The target was a KTSC domain-containing protein.

Target sequence: MEDFGITLSINSRLIEATVHPHIEGETTYYDVTTDDFSISIYKETMYTWAAMDDAGFSAEEIQTIGEQLNDY

Starting antibody Fv (heavy chain H: and light chain L:, each numbered sequentially): VH: EVQLVESGGGLVQPGRSLRLSCTASGFEFDLAFMDWVRQAPGKGLEWVAEIANQFFGYHTEYAESVKGRFTISRDDSKSIVYLQMNSLRTEDTALYYCTRLLFRRDSGVKYKLLAVWGKGTTVTVSS VL: DIQMTQSPSSVSASVGDRVTITCRASQSIGTKLNWYQQKPGKAPKLLIYKANTLYSGVPSRFSGSGSGTDFTLTISSLQPEDFASYFCQQDSQYPFTFGGGTKVEME

Computed backbone of the complex, before any changes:
């Protein structure tokens, strides 16, 4: 799966990120990386997103980031 | 141009306090994690403290040697990171550098790099 | 804490020499190892991260290798501007820790 660039909106802040999708077992993980942070998120259910590692972000923030990835 | 300028160093007696400041420019400071690293005269480097950005709740980490005595903080509106140093000891004598942390990720693994350094401010703790 | 042991403490070398510096971690850090150069009176400068990846603007004569506990920094052909001190640093866990440094000086 190839990396792609995205402009994320997080708390009304526009942030440029590189996303690296990868498959582990039956789950697709999305590594979202900027100079200032890196998180790994995945669809926990059909409609919900969760973080794989300690992200610092709230569940609502993770959900909002994940929803912006849905078009990819 | 990315710049980090430290200030507030000086000569103080053991047991006293001192507050260091680092003024940042040339990057989006409020997104960055910021660190302090010190270097005793003629010695190697010692990491001191780190403060995360707002998204990470301004989480802090400290070296064991300074925990409970030093406090890292930041004012994003002024692009300044601080190091409050209480109960100073002679072994705290050093050149204190402000640094900007960068993140990289490869194959699911996070990497953290101290990529930008200021020129440092000297703290001397002596009777 | 992860102790980082660097050797040798100093190296005498001439321009054109191949210089190798080693760094050992007290426990496995994978590839979470950075290298810094420090010239007298100057702040450290990041050279390498992820054990083997050159940071932006760093000349290709610098290279890094290793994983787990044993790491090397190599300067393939020493230049006059490379006489400096070199430090390794682990980013595997807090507190981040540095090696004791290696001074590369003119023979």
């Amino acid at each position: 799966m190839e990396d792609f660039g995205i402009t994320l909106s997080i708390n009304s802040r526009l942030i440029e990120a590189t996303v690296h999708p990868h498959i582990e077992g039956e789950t697709t993980y999305y590594d979202v990386t900027t100079d200032d942070f890196s998180i790994s998120i995945y669809k926990e259910t059909m409609y919900t997103w969760a973080a794989m590692d300690d992200a610092g972000f709230s569940a609502e923030e993770i959900q909002t980031i994940g929803e912006q990835l849905n078009d990819y | 141009e990315v710049q980090l300028v430290e200030s507030g160093g000086g000569l103080v007696q053991p047991g006293r306090s001192l507050r260091l400041s680092c003024t940042a420019s040339g990057f989006e400071f409020d997104l960055a994690f910021m660190d302090w690293v010190r270097q005793a005269p003629g010695k190697g480097l010692e990491w001191v403290a780190e403060i995360a950005n707002q998204f990470f709740g301004y989480h802090t980490e400290y070296a064991e040697s300074v925990k409970g005595r030093f406090t890292i903080s930041r004012d994003d509106s002024k692009s300044i990171v601080y190091l409050q140093m209480n109960s100073l000891r002679t072994e705290d004598t050093a050149l204190y550098y402000c640094t900007r942390l960068l993140f990289r990720r490869d194959s699911g693994v996070k990497y953290k790099l101290l990529a930008v350094w200021g020129k440092g401010t000297t703290v001397t703790v002596s009777s | 804490d992860i102790q980082m042991t660097q050797s040798p403490s100093s190296v005498s070398a001439s321009v054109g020499d191949r210089v190798t510096i080693t760094c050992r971690a007290s426990q496995s850090i994978g590839t979470k190892l950075n290298w810094y150069q420090q010239k007298p009176g100057k702040a450290p400068k990041l050279l390498i991260y992820k054990a083997n990846t050159l940071y932006s603007g760093v000349p290709s004569r610098f290279s890094g290798s290793g994983s787990g506990t044993d790491f090397t920094l190599t300067i393939s052909s020493l230049q006059p501007e490379d006489f400096a001190s070199y430090f390794c640093q682990q980013d595997s866990q807090y507190p981040f820790t540095f090696g004791g440094g290696t001074k590369v000086e003119m023979e």

All structures and outcomes below were computational predictions, and none was tested experimentally.

## Variant 1: H:L101V+H:R104G

Both edits fell in CDR-H3, where H:L101 had only grazed target D35 and H:R104 had formed a salt bridge with it. The calculation disfavored the pair, so the starting sequence remained the working design. The variant could not be placed reliably on the target. Losing the salt bridge, or loosening the loop with glycine, may have been responsible, but the edits were not tested separately.

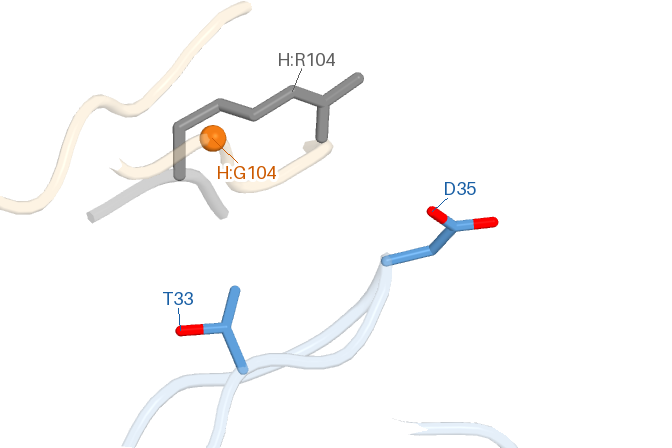
H:R104G near target T33 and D35, with the old side chain in gray, the new one in orange and target residues in blue. Here and below, any dashes link polar atoms that lie close in one sampled model; the text goes by what most predictions agree on, which may be fewer bonds.

## Variant 2: H:L102V

H:L102 in CDR-H3, which rested against target D35, was shortened to valine. The calculation was essentially indifferent, and the edit was not adopted. Valine kept the same contact, suggesting that leucine's extra reach added little.

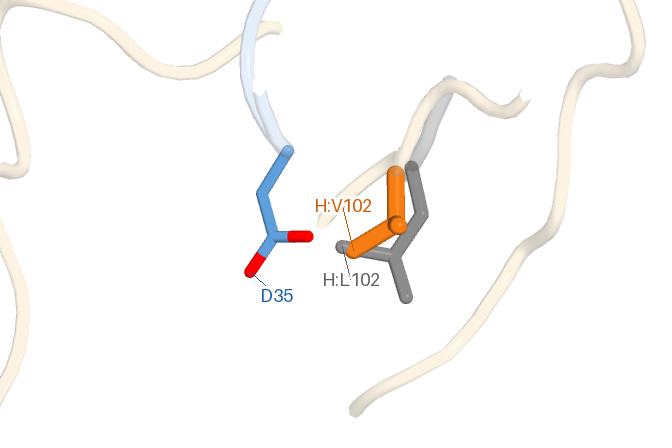
H:L102V beside target D35.

## Variant 3: H:F56N

In CDR-H2, asparagine replaced H:F56, whose ring had lain against target F37, A55, G56 and F57. This variant was favored by the calculation and became the working design. H:N56 traded those contacts for a hydrogen bond to the backbone of target A55, while neighboring H:F55 lost touch with target N11. The backbone of this target loop may have been better matched by a small amide than by a bulky ring.

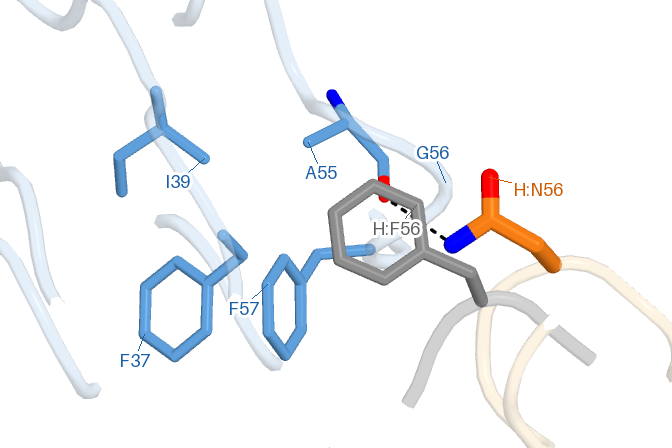
H:F56N with target F37, I39, A55, G56 and F57.

## Variant 4: H:E28Y

H:E28 in CDR-H1 had contacted target R13 and I15, forming a salt bridge with the arginine, and was changed to tyrosine. The calculation favored the edit, which was carried forward. H:Y28 lay against the same two strand residues without the salt bridge. Its ring probably covered them better, since an aromatic face can suit both an arginine's flat, charged end and a nonpolar isoleucine.

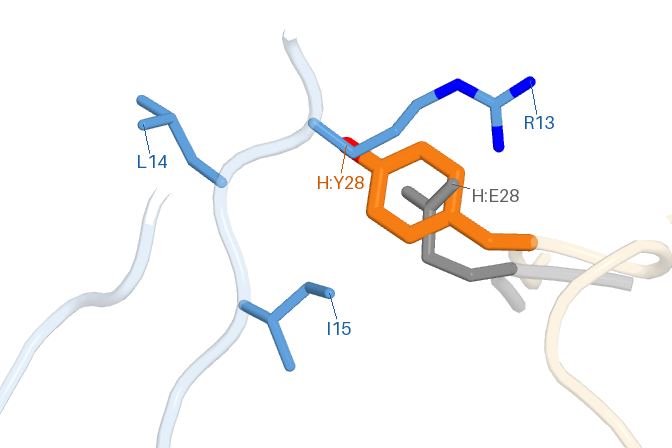
H:E28Y beside target R13, L14 and I15.

## Variant 5: H:N53H

Histidine was substituted for H:N53, a CDR-H2 residue in marginal contact with target D36. The variant was disfavored and set aside. H:H53 only brushed target D36, F37 and F57, while H:R105 gained a contact with target T33. These changes did not explain the result.

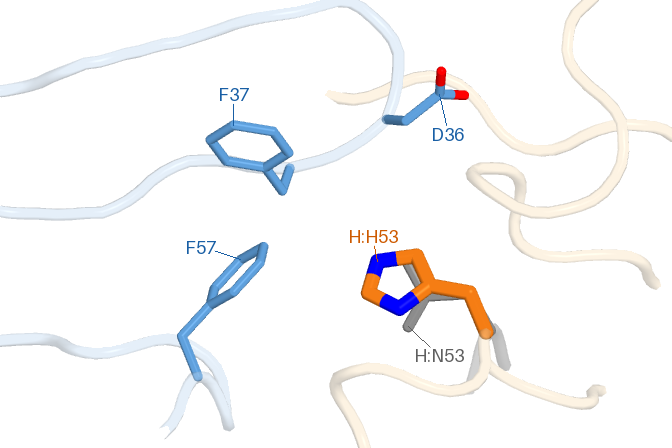
H:N53H near target D36, F37 and F57.

## Variant 6: H:F103W+H:R104Y

Two adjacent CDR-H3 residues were changed together. H:F103 had nestled against target D35, D36 and F37, with a main-chain hydrogen bond to the D35 backbone, and H:R104 had paired with the charge of D35. The calculation strongly disfavored the variant, and it was dropped. No dependable model of the complex emerged. Crowding by the larger tryptophan and loss of the salt bridge were both plausible causes.

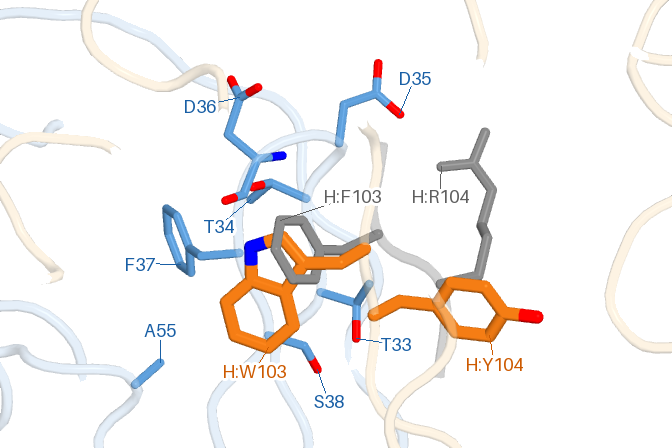
H:F103W+H:R104Y laid onto the earlier design's pose, with target T33 through S38 and A55.

## Variant 7: H:Y28F

This edit removed the hydroxyl from H:Y28, which sat against target R13 and I15. It was neither favored nor disfavored, and the working design kept tyrosine. Phenylalanine preserved both contacts, implying that the ring mattered more than the hydroxyl.

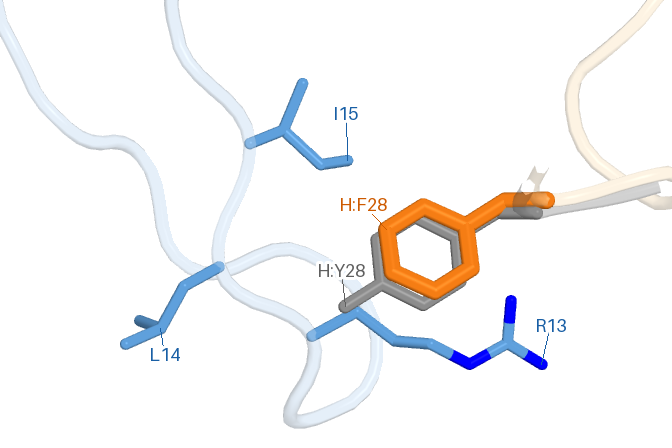
H:Y28F with target R13, L14 and I15.

## Variant 8: H:K110L

Leucine replaced H:K110 in CDR-H3, which had formed a salt bridge with target D53, touched target S38 and hydrogen-bonded to its backbone. The edit was heavily disfavored by the calculation and was not kept. The leucine scarcely reached target S38, and H:F103 lost its packing against target D35. The likely cause was removal of the lysine's charged amine, whose polar interactions a hydrocarbon side chain could not reproduce.

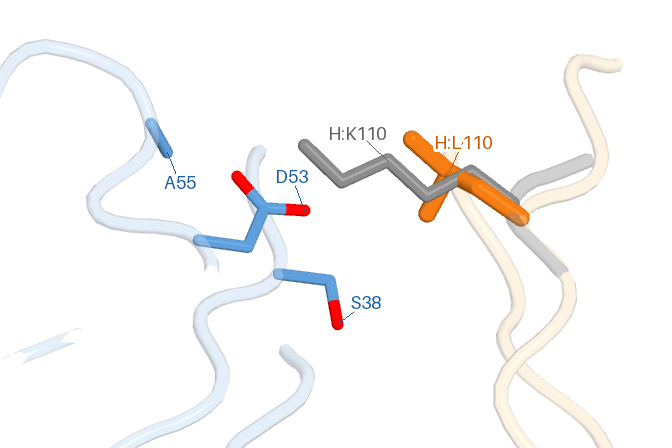
H:K110L near target S38, D53 and A55.

## Variant 9: H:Y28R

H:Y28, the ring lying over target R13 and I15, was exchanged for arginine. The calculation disfavored this, and tyrosine stayed. H:R28 hydrogen-bonded to the backbones of target I10 and R13 and still leaned on R13, but it lost I15 and brought two positive charges close together. Repulsion and reduced nonpolar contact apparently outweighed the new hydrogen bonds.

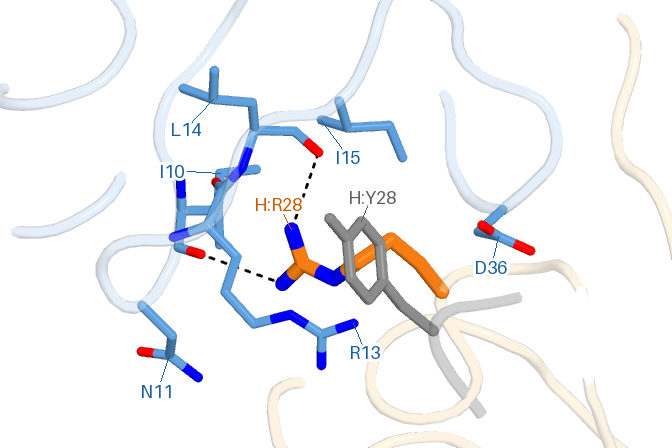
H:Y28R among target I10, N11, R13, L14, I15 and D36.

## Variant 10: H:G57R+H:L102V

H:G57 in CDR-H2 had made no consistent contact with the target, whereas H:L102 had touched target D35. Favored by the calculation, the two edits entered the working design together. H:R57 formed a hydrogen bond to the backbone of target G56, and H:V102 retained the D35 contact. Because H:L102V alone had been neutral, albeit in an earlier background, the gain probably came from arginine reaching the target loop.

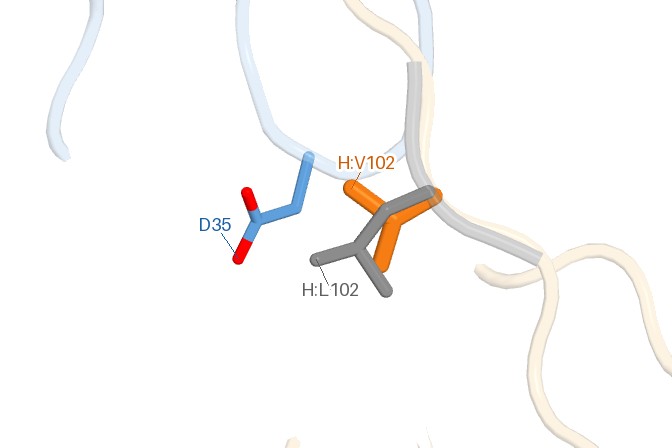
The H:L102V edit next to target D35.

## Variant 11: H:L31R

Arginine was introduced in CDR-H1 at H:L31, which had been tucked against target I15 and D36. The calculation disfavored it by a wide margin, and leucine was retained. The prediction gave no trustworthy arrangement of the complex. Although target D36 offered an opposite charge, a long cationic side chain may have been a poor fit beside target I15 and nearby R13.

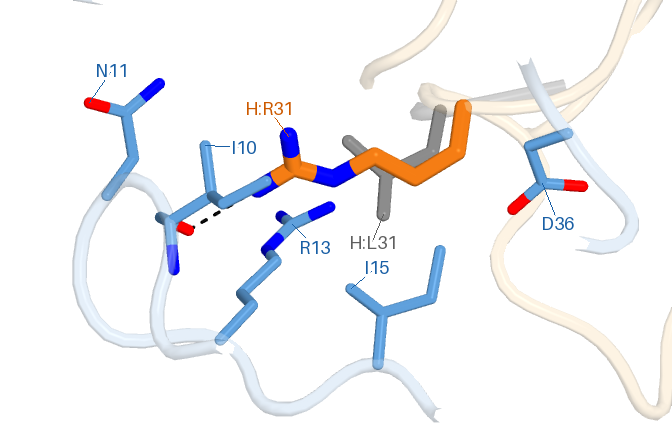
H:L31R with target I10, N11, R13, I15 and D36.

## Variant 12: H:Y28N

Asparagine took the place of H:Y28 next to target R13 and I15. The variant was disfavored, leaving the working design unchanged. H:N28 still touched target R13, and H:D30 gained packing against that residue, but the contact with target I15 disappeared. A short polar side chain seemed unable to span the patch as a ring did.

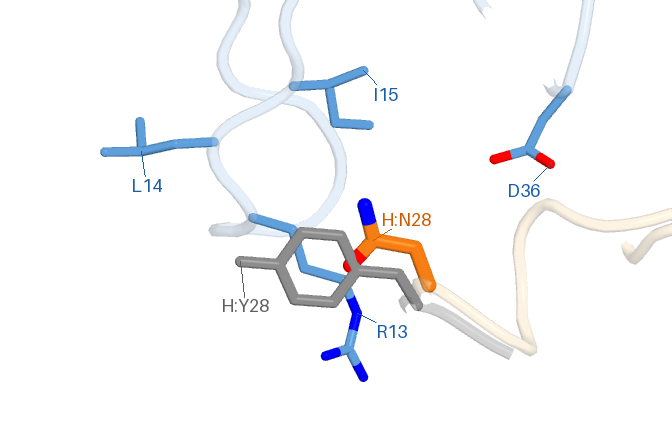
H:Y28N near target R13, L14, I15 and D36.

## Variant 13: H:Y28F+H:F103S

These edits altered H:Y28, which covered target R13 and I15, and H:F103, which lay along target D35, D36 and F37 and hydrogen-bonded to the D35 backbone. The pair was strongly disfavored by the calculation and discarded. Its position on the target remained uncertain. Since H:Y28F alone had made little difference, loss of the H:F103 ring was the likelier cause.

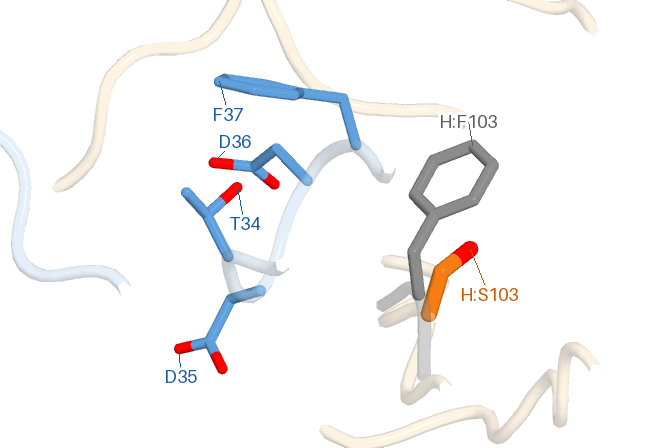
H:F103S beside target T34, D35, D36 and F37.

## Variant 14: H:Y28S+H:R57I

Serine replaced H:Y28 at target R13 and I15, and isoleucine replaced H:R57, the hydrogen-bond partner of the target G56 backbone. The calculation sharply disfavored the combination, and neither edit was kept. H:S28 only skimmed target R13 and D36, and H:I57 made no lasting contact, although H:D30 gained a hydrogen bond to target N11. The missing ring and the lost backbone bond could each have contributed.

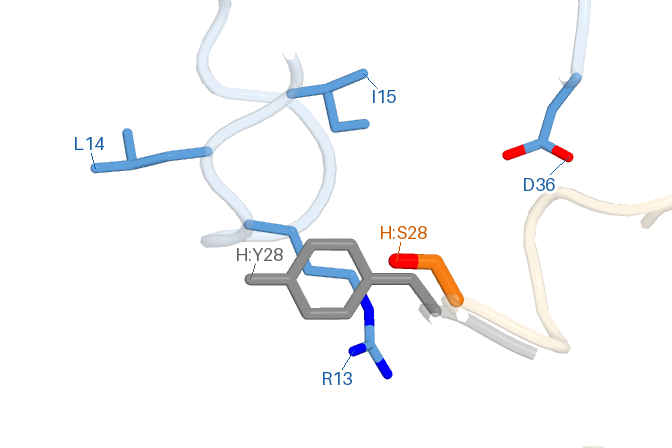
H:Y28S with target R13, L14, I15 and D36.

## Variant 15: H:F103A+H:K110H

In CDR-H3, alanine replaced H:F103, which had engaged target D35, D36 and F37, and histidine replaced H:K110, which had touched target S38 and formed a salt bridge with target D53. This variant was strongly disfavored, and the working design stood. No reliable placement was obtained. Alanine lacked the ring, and histidine was shorter than lysine and probably mostly uncharged, so either edit or both may have been responsible.

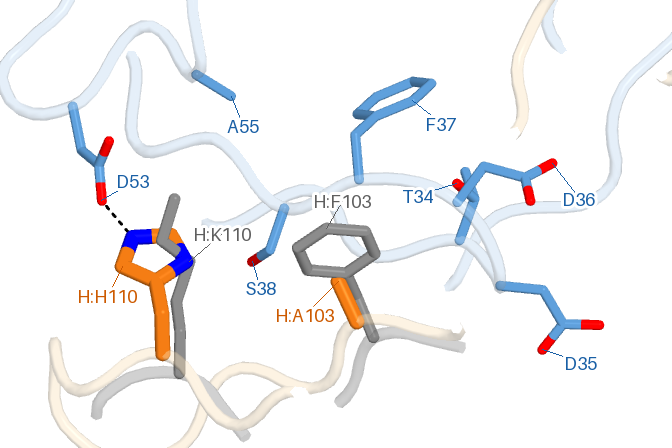
H:F103A+H:K110H with target T34 through S38, D53 and A55.

## Final design and target preferences

The best design carried H:E28Y+H:F56N+H:G57R+H:L102V. The calculation greatly favored it over the starting sequence, and its interface was predicted with confidence.

Final sequence: VH: EVQLVESGGGLVQPGRSLRLSCTASGFYFDLAFMDWVRQAPGKGLEWVAEIANQFNRYHTEYAESVKGRFTISRDDSKSIVYLQMNSLRTEDTALYYCTRLVFRRDSGVKYKLLAVWGKGTTVTVSS VL: DIQMTQSPSSVSASVGDRVTITCRASQSIGTKLNWYQQKPGKAPKLLIYKANTLYSGVPSRFSGSGSGTDFTLTISSLQPEDFASYFCQQDSQYPFTFGGGTKVEME

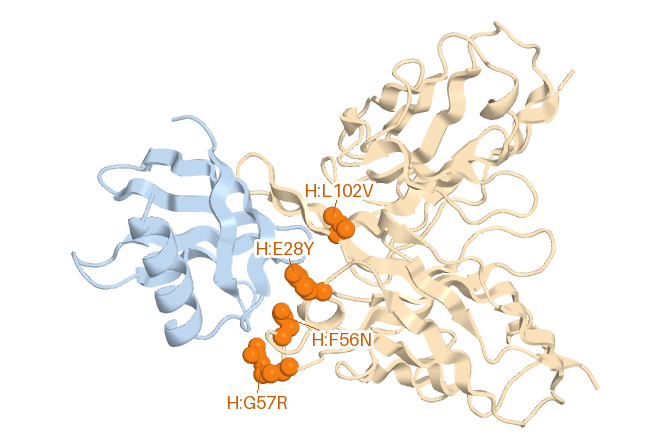
The whole final complex, with the target in pale blue, the binder in pale orange and side chains that differ from the start as orange spheres.

The heavy chain carried the modelled interface. In CDR-H3, the predictions favored positive side chains facing the target's aspartates: H:R100 paired with D36, H:R104 with D35, H:R105 with D31 and D53, and H:K110 with D53. Of these binder residues, only H:K110 was edited alone. Phenylalanine appeared preferred at H:103, although it was changed only in combinations, while leucine and valine served equally at H:102.

In CDR-H1, the predictions favored tyrosine or phenylalanine at H:28 over target R13 and I15, with nonpolar H:L31 alongside and acidic H:D30 pairing with R13. In CDR-H2, they favored hydrogen-bonding side chains, H:N56 and probably H:R57, at the backbone of target A55 and G56, while the unedited H:F55 ring rested on target I10, F57 and E61.

The changes to avoid, by these predictions, were a positive or small polar residue at H:28, arginine at H:31, histidine at H:53, and loss of the charge at H:110. Combinations that replaced H:R57, H:F103 or H:R104 were also consistently disfavored.